The target is the DUF6894 domain-containing protein from Bosea sp. PAMC 26642, and this is its sequence, which may be one domain of the whole: MPRFFFTTHDSSSVDIDDEGLDFPNERAAKNAAQRALVDIADEHLPDGERADFKVEVENADHAKIYDASLRFEAREPGQTAEDNDRALDEAADRIAAALKGMR
The starting design is an antibody Fv, VH and VL, each chain numbered sequentially: VH: QVQLVESGGGVVQPGRSLRLSCAASGFTISGKKMHWVRQAPGKGLEWVAIIRNKRNLKYYADSVKGRFTISRDNSKNTLHLQMNSLRAEDTAIYYCARFEFVFSGSPSGEDYYVWGQGTTVTVSS VL: QSVLTQPPSVSEAPRQRVTISCSGSSSNTEDLFINWYQQFPGKAPKLLIYYDIQRPSGVSDRFSGSKSGTSASLAISGLQSEDEAYYYCAASGDGGRSYVFGGGTKLTVL
Every structure and every binding outcome here is computed; none has been measured.

What happens if the proline at VH P107, in CDR-H3, becomes a larger greasy residue, P107L? Predicted binding is unchanged, and the starting design stays the reference. P107 has no lasting contact with the target, and L107 only comes near the target's E19. A hydrophobic side chain probably gains little where it has no greasy surface to cover.

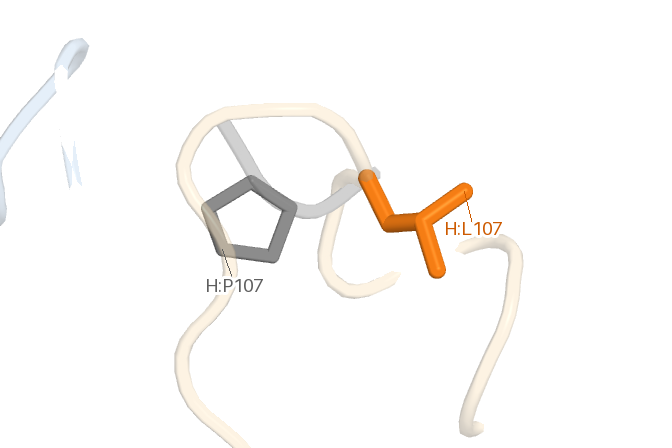
VH P107L, with the old side chain gray and the new one orange; the old binder is laid onto the new pose, and no target residue is close enough to be drawn. Throughout, dashed lines are the polar contacts of just the one model drawn; the discussion ignores those that don't recur across predictions.

Now take two substitutions together: VH R55A in CDR-H2 and VH F103L in CDR-H3. Can trimming both side chains help? Yes: there is a predicted gain, and this candidate becomes the reference. R55 was only near the target's L45, while A55 packs against P46. F103 covered F6, L21, A32, A33, A36 and V55; L103 keeps only F6, A32 and A36, and VL Y51 lets go of L21. Fewer contacts don't explain a gain. Perhaps the smaller leucine fits with less crowding, but the pair was not separated.

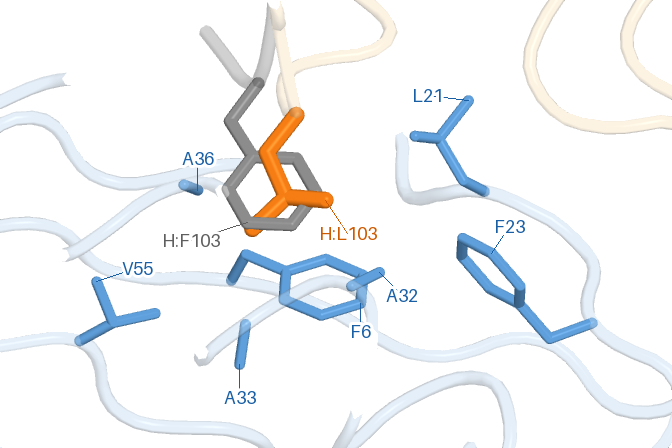
VH F103L beside the target's F6, L21, A32, A33, A36 and V55.

Would the phenylalanine do better with different neighbors? This candidate combines VH L103F and S104T with VL E30Y and F33L. It is predicted to bind far worse, and the reference stands. In the reference, L103 packs on F6, A32 and A36, and VL F33 packs on F23, A32 and R35, whereas VL E30 touches nothing steadily and S104 is merely near L21. The new arrangement is not modelled reliably enough to read its contacts. One possible reason is that F33L gives up an aromatic face, but four changes came together.

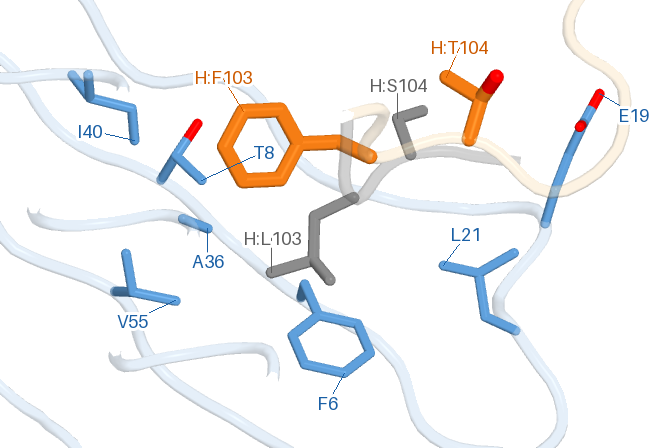
VH L103F and S104T near the target's F6, E19, L21, A36 and V55.

Suppose L103F returns with just one partner, VL L32R in CDR-L1. Is that easier to tolerate? No: the pair is predicted to be strongly deleterious, and the reference is kept. VL L32 sits at the edge of the target's R35, so an arginine there may bring two positive charges close together. The modelled pose is too uncertain to confirm this, or to divide the blame between the two positions.

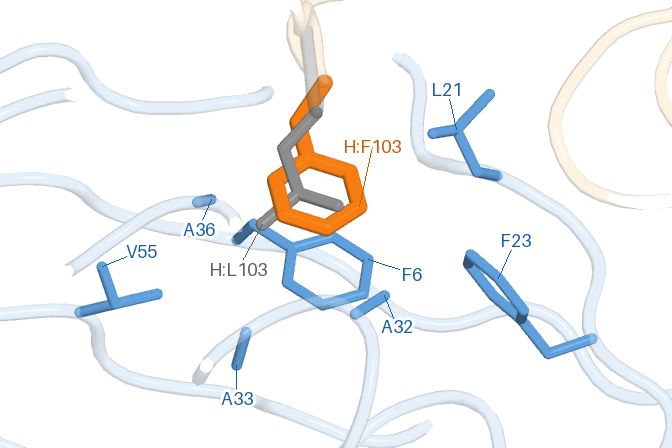
VH L103F near the target's F6, L21, A32, A36 and V55, with the variant laid onto the earlier design's pose.

What of VH K54R in CDR-H2, joined by VL L32M, Y50Q and I53F? Predicted binding is greatly reduced, so nothing carries forward. K54 forms a salt bridge with the target's D47 and a backbone-to-backbone hydrogen bond with L45. On the light chain, I53 packs on M1, while L32 and Y50 lie close to R35 and L21. Arginine keeps the positive charge of lysine, so charge alone does not account for the loss. Without a dependable pose, the four effects cannot be untangled.

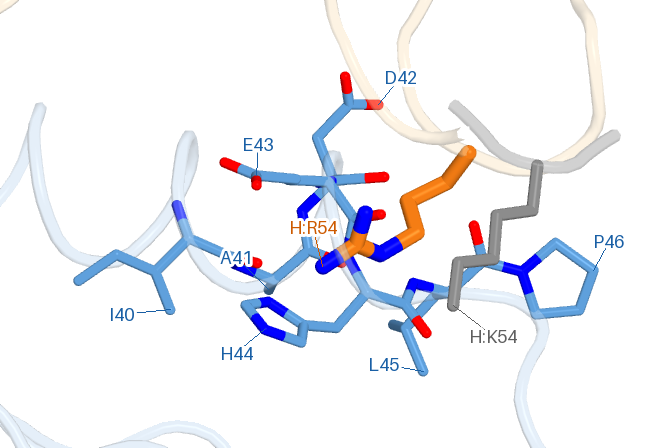
VH K54R near the target's D42, L45 and P46, with the variant laid onto the earlier design's pose.

Can the aromatic ring at VH F101, in CDR-H3, be exchanged for a charged chain, F101R? The substitution is predicted to be deleterious, and the reference remains. F101 lies across A32, R35, A36 and D39 on a target helix. The new side chain has no reliable placement, but a likely problem is that a positive charge replaces a ring beside the target's own R35.

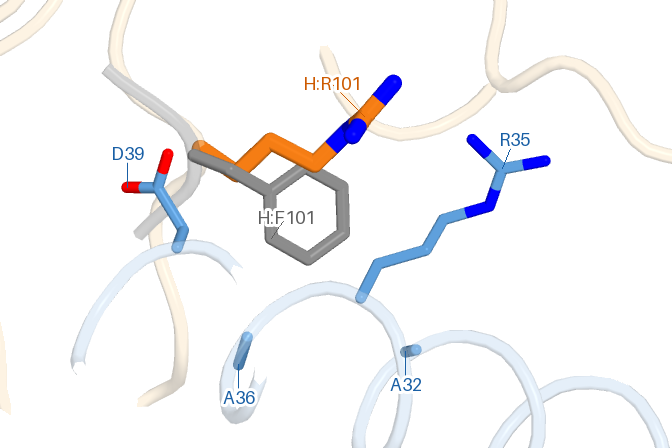
VH F101R near the target's A32, R35, A36 and D39, with the variant laid onto the earlier design's pose.

Four substitutions arrive at once: VH G31F, A55I and E100K, with VL D31Y. Do they add up to anything? Predicted binding is about the same, and the reference does not move. F31 packs on E43, VH R98 gains a salt bridge with E43, the VH K33 backbone hydrogen-bonds to E43, and the VH K54 side chain does so to the backbone of P46. Against that, A55 loses its packing on P46, VH K32 its salt bridge with E43, and VL D31 both its salt bridge with R27 and its backbone hydrogen bond to R35. Gains and losses plausibly offset each other.

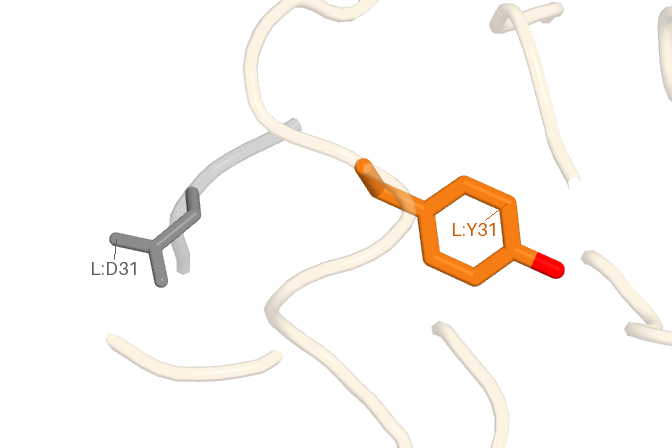
VL D31Y, with the old binder laid onto the new pose; no target residue is close enough to be drawn.

The target has acidic residues near VH G31, in CDR-H1. Does a single arginine there, G31R, exploit them? It is predicted to bind worse, and glycine stays. R31 does form a salt bridge with D47 and a hydrogen bond to the backbone of L45, and VH N53 gains one to the backbone of D42. But K32 no longer packs on E43, and VL D31 loses its salt bridge with R27. The new contacts may simply cost more than they return.

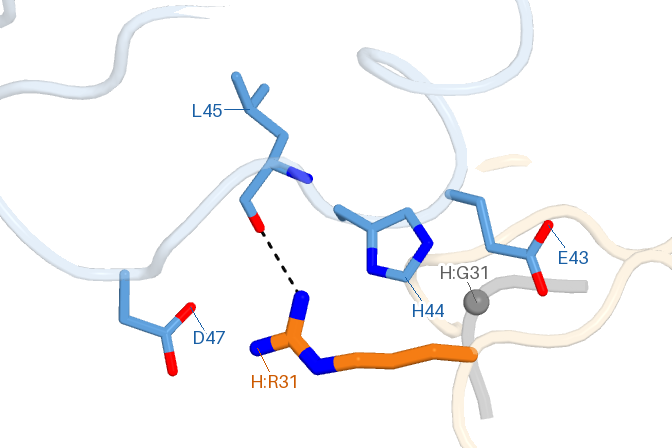
VH G31R near the target's E43, H44, L45 and D47.

Is asparagine gentler at that position? Here G31N comes with VH K54R and S106T and with VL L32D. The candidate shows a predicted loss and is set aside. The reference has K54 bound to L45 and D47, the S106 backbone hydrogen-bonded to E19, and VL L32 near R35. The replacement contacts cannot be read with confidence, so they explain nothing, and no one substitution can be singled out.

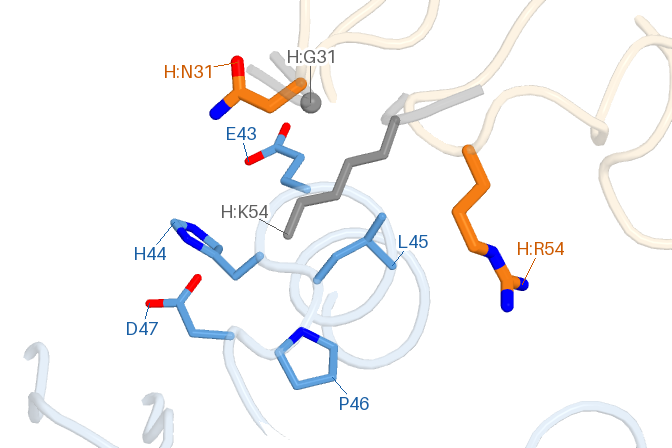
VH G31N and K54R near the target's E43, L45, P46 and D47.

Next, VH G31R is grouped with F101Y, G105N and S106R, all in the heavy chain. Does the company rescue it? Predicted binding is reduced, and the reference holds. R31 packs on E43 and again reaches D47 and the backbone of L45, while N53 gains a hydrogen bond to the backbone of D42. Y101, however, packs only on R35, and position 106 loses its backbone hydrogen bond to E19. The shrunken packing at 101 may contribute, though the group hides each share.

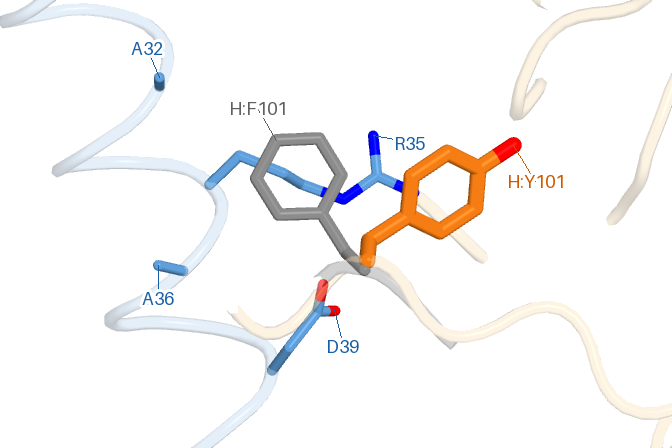
VH F101Y, from the four-substitution candidate, near the target's A32, R35, A36 and D39.

What does VH F101Y do by itself? It is predicted to be neutral, and the reference keeps F101. Y101 gives up A32 and A36 but still packs on R35 and D39. It adds a side-chain hydrogen bond to R35 and a backbone one to D39, and VL Y51 now packs on F23. Tyrosine keeps the ring, and its polar contact probably makes up for the lost packing.

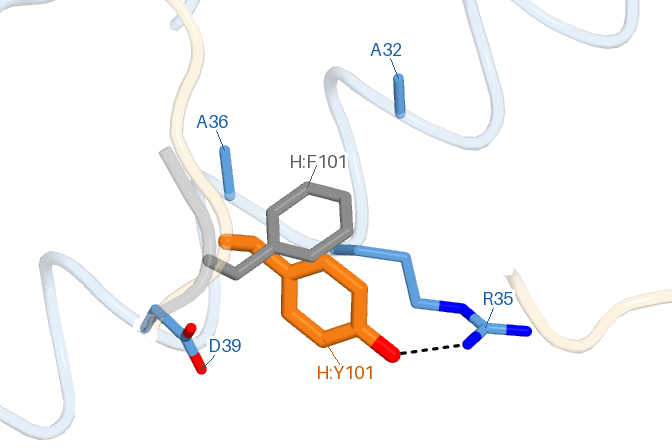
VH F101Y alone, near the target's A32, R35, A36 and D39.

VH E100, in CDR-H3, is a negative charge close to the target's negative E43. Surely E100R is an easy repair? It is predicted to be deleterious, and E100 stays. R100 finds no steady partner. VH R98 gains a salt bridge with E43, but K32 loses its own, and N53 loses its hydrogen bond to D42. The likely lesson is that removing one repulsion does not help if neighboring polar contacts are disturbed.

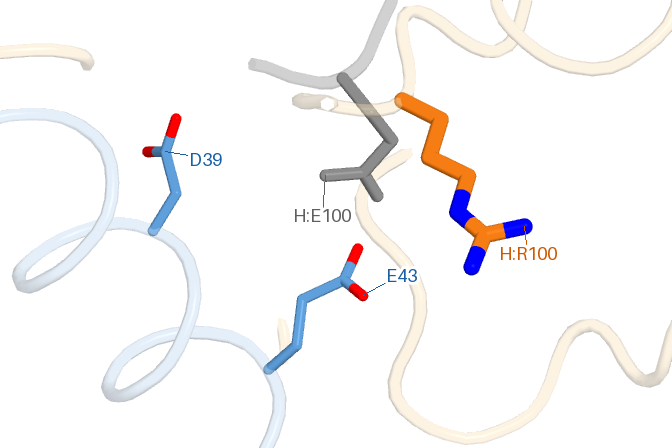
VH E100R near the target's D39 and E43.

How does the glycine at VH G105, in CDR-H3, respond to a negative charge, G105D? There is a large predicted loss, and the reference is unchanged. G105 lies close to D17, E19, G20 and L21. The new pose is not dependable, but an aspartate near D17 and E19 probably meets like-charge repulsion.

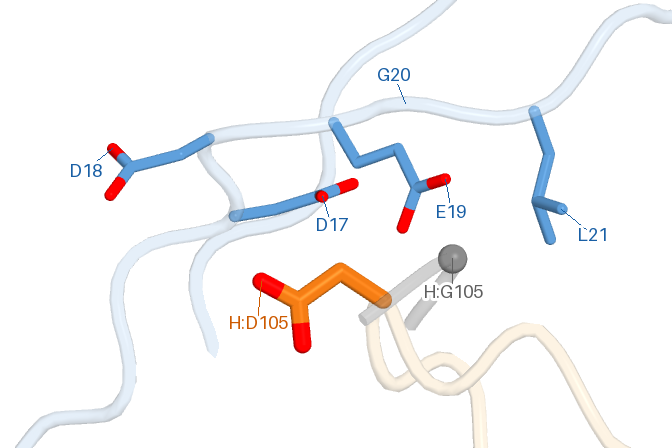
VH G105D near the target's D17, D18, E19, G20 and L21.

Can VH K54 lose its charge if another appears nearby in sequence, as in K54S with S106R? No; this candidate is predicted to bind far worse, and both originals remain. K54 holds D47 through a salt bridge, which serine cannot form. That loss is a plausible part of the answer, but S106R came along too, and the pose is too unsure to separate them.

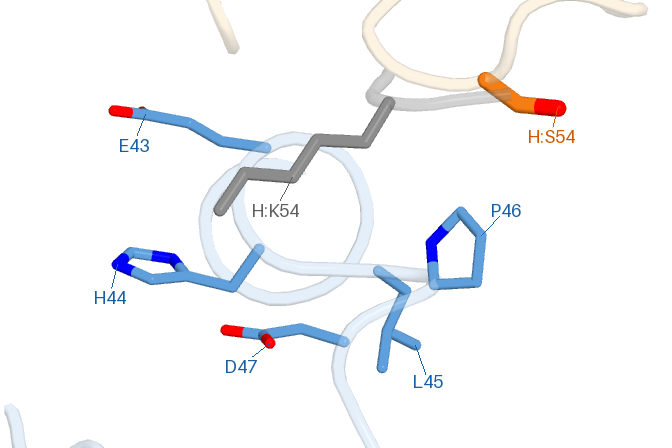
VH K54S near the target's L45, P46 and D47, with the variant laid onto the earlier design's pose.

Does one carbon matter? VL Q54N, in CDR-L2, shortens the side chain but keeps its amide. Predicted binding is improved, and N54 enters the reference. It retains both the packing on L21 and the hydrogen bond to the backbone of D22. Around it, VL Y50 and Y51 now pack on L21, and I53 packs on F23. The shorter side chain may let these neighbors settle closer.

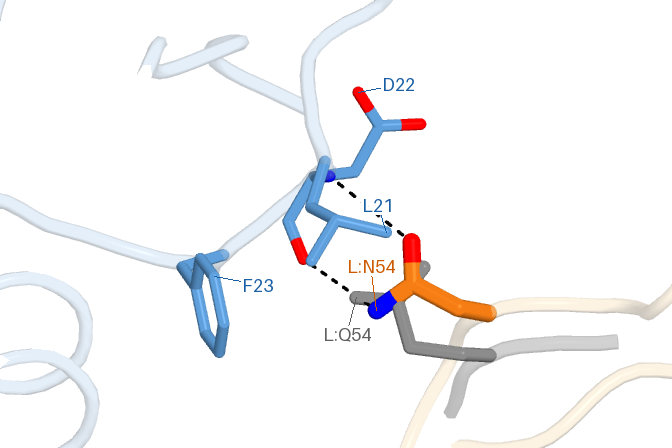
VL Q54N near the target's L21, D22 and F23.

VL S92, in CDR-L3, hydrogen-bonds to the target's R35. Would a full negative charge, S92E, do more? It is predicted to bind worse, so S92 stays. E92 does form a salt bridge with R35, and the VH S106 backbone regains a hydrogen bond to E19. Yet E92 also lies close to D39, and that like-charge contact may outweigh the attraction.

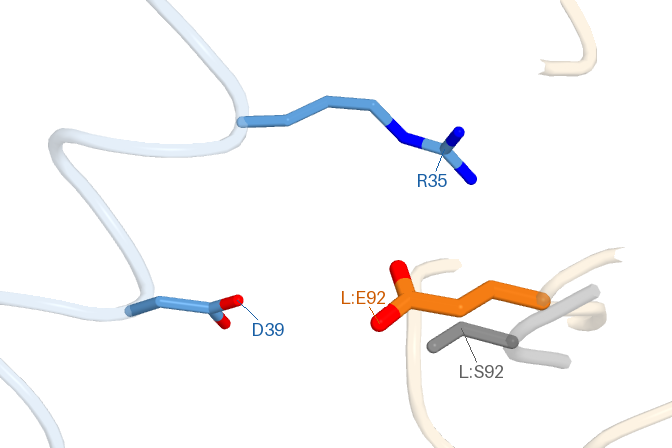
VL S92E near the target's R35 and D39.

What if the substitution sits away from the target altogether, as VH S108D does in CDR-H3? The result is still a predicted loss, and the reference keeps S108. Neither serine nor aspartate makes a steady contact with the target, so the contacts leave this result unexplained.

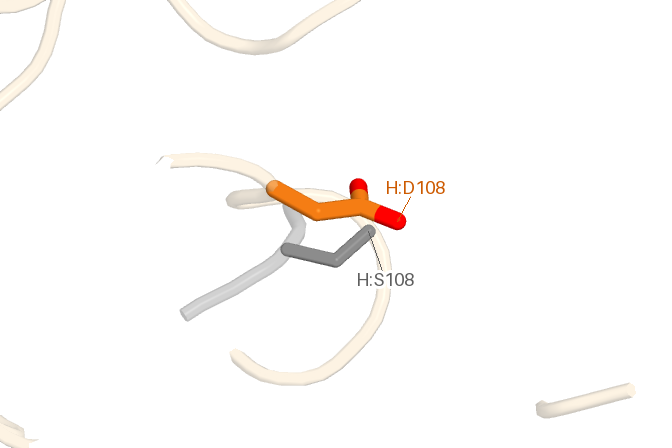
VH S108D, with no target residue close enough to be drawn.

Does S108D look different in a group, with VH G109L and VL I53V and R97K? It does: the combination is predicted to be beneficial and becomes the reference. Positions 108, 109 and 97 touch nothing steadily before or after. V53 keeps M1 and D22 but releases F23, N54 adds packing on D22, and S92 loses its hydrogen bond to R35. These mixed changes do not account for the gain, and no single substitution can claim it.

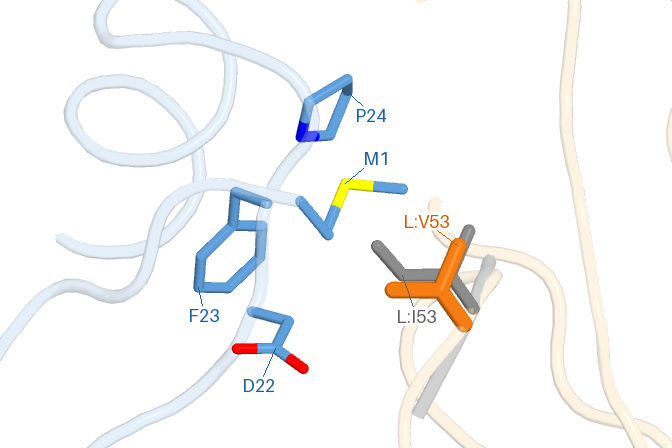
VL I53V near the target's M1, D22, F23 and P24.

This last reference is the overall best, predicted to bind far better than the starting design. It carries VH R55A, F103L, S108D and G109L, and VL I53V, Q54N and R97K: VH: QVQLVESGGGVVQPGRSLRLSCAASGFTISGKKMHWVRQAPGKGLEWVAIIRNKANLKYYADSVKGRFTISRDNSKNTLHLQMNSLRAEDTAIYYCARFEFVLSGSPDLEDYYVWGQGTTVTVSS VL: QSVLTQPPSVSEAPRQRVTISCSGSSSNTEDLFINWYQQFPGKAPKLLIYYDVNRPSGVSDRFSGSKSGTSASLAISGLQSEDEAYYYCAASGDGGKSYVFGGGTKLTVL

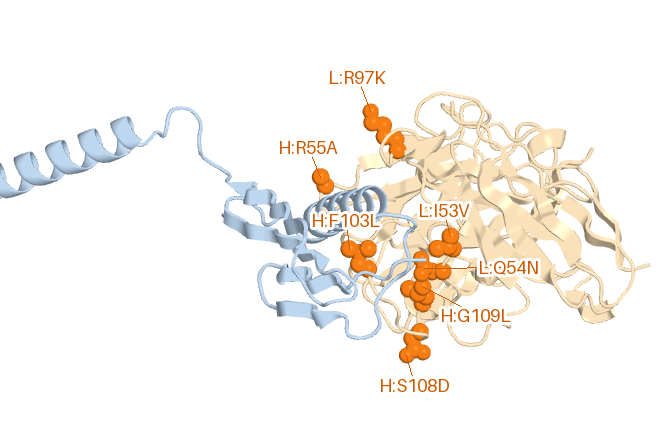
The whole final complex, with the target pale blue, the binder pale orange, and the side chains that differ from the start shown as orange spheres.

So what does this target want from a binder? The predictions, with moderate confidence in the final interface, favor a greasy center ringed by well-placed charges. At VH 101, an aromatic side chain suits the helix around A32, R35 and A36: phenylalanine and tyrosine are close to equal, and arginine is worse. At VH 103, leucine against F6, L21, A32 and A36 appears in the favored designs, though phenylalanine was never tested there alone against it.

On the acidic side, VH K32, K33 and R52 pair with E43, D39 and D42, and N53 hydrogen-bonds to D42. K54 is best left alone, since every candidate altering it does worse, always in company. More positive charge is not automatically better: G31R and E100R each lose alone.

On the light chain, N54 is the clearest single improvement, holding L21 and the backbone of D22. Y50 and Y51 supply aromatic packing on L21, F33 covers F23, N31 and A32, and a small greasy residue at 53 meets M1. D31 pairs with R27, although one mixed candidate loses that bridge at no net predicted cost.

What should be avoided? Above all, negative charge at VH 105, near D17 and E19, and at VL 92, near D39. VH S108D warns against hasty rules: it loses alone, yet belongs to the best combination.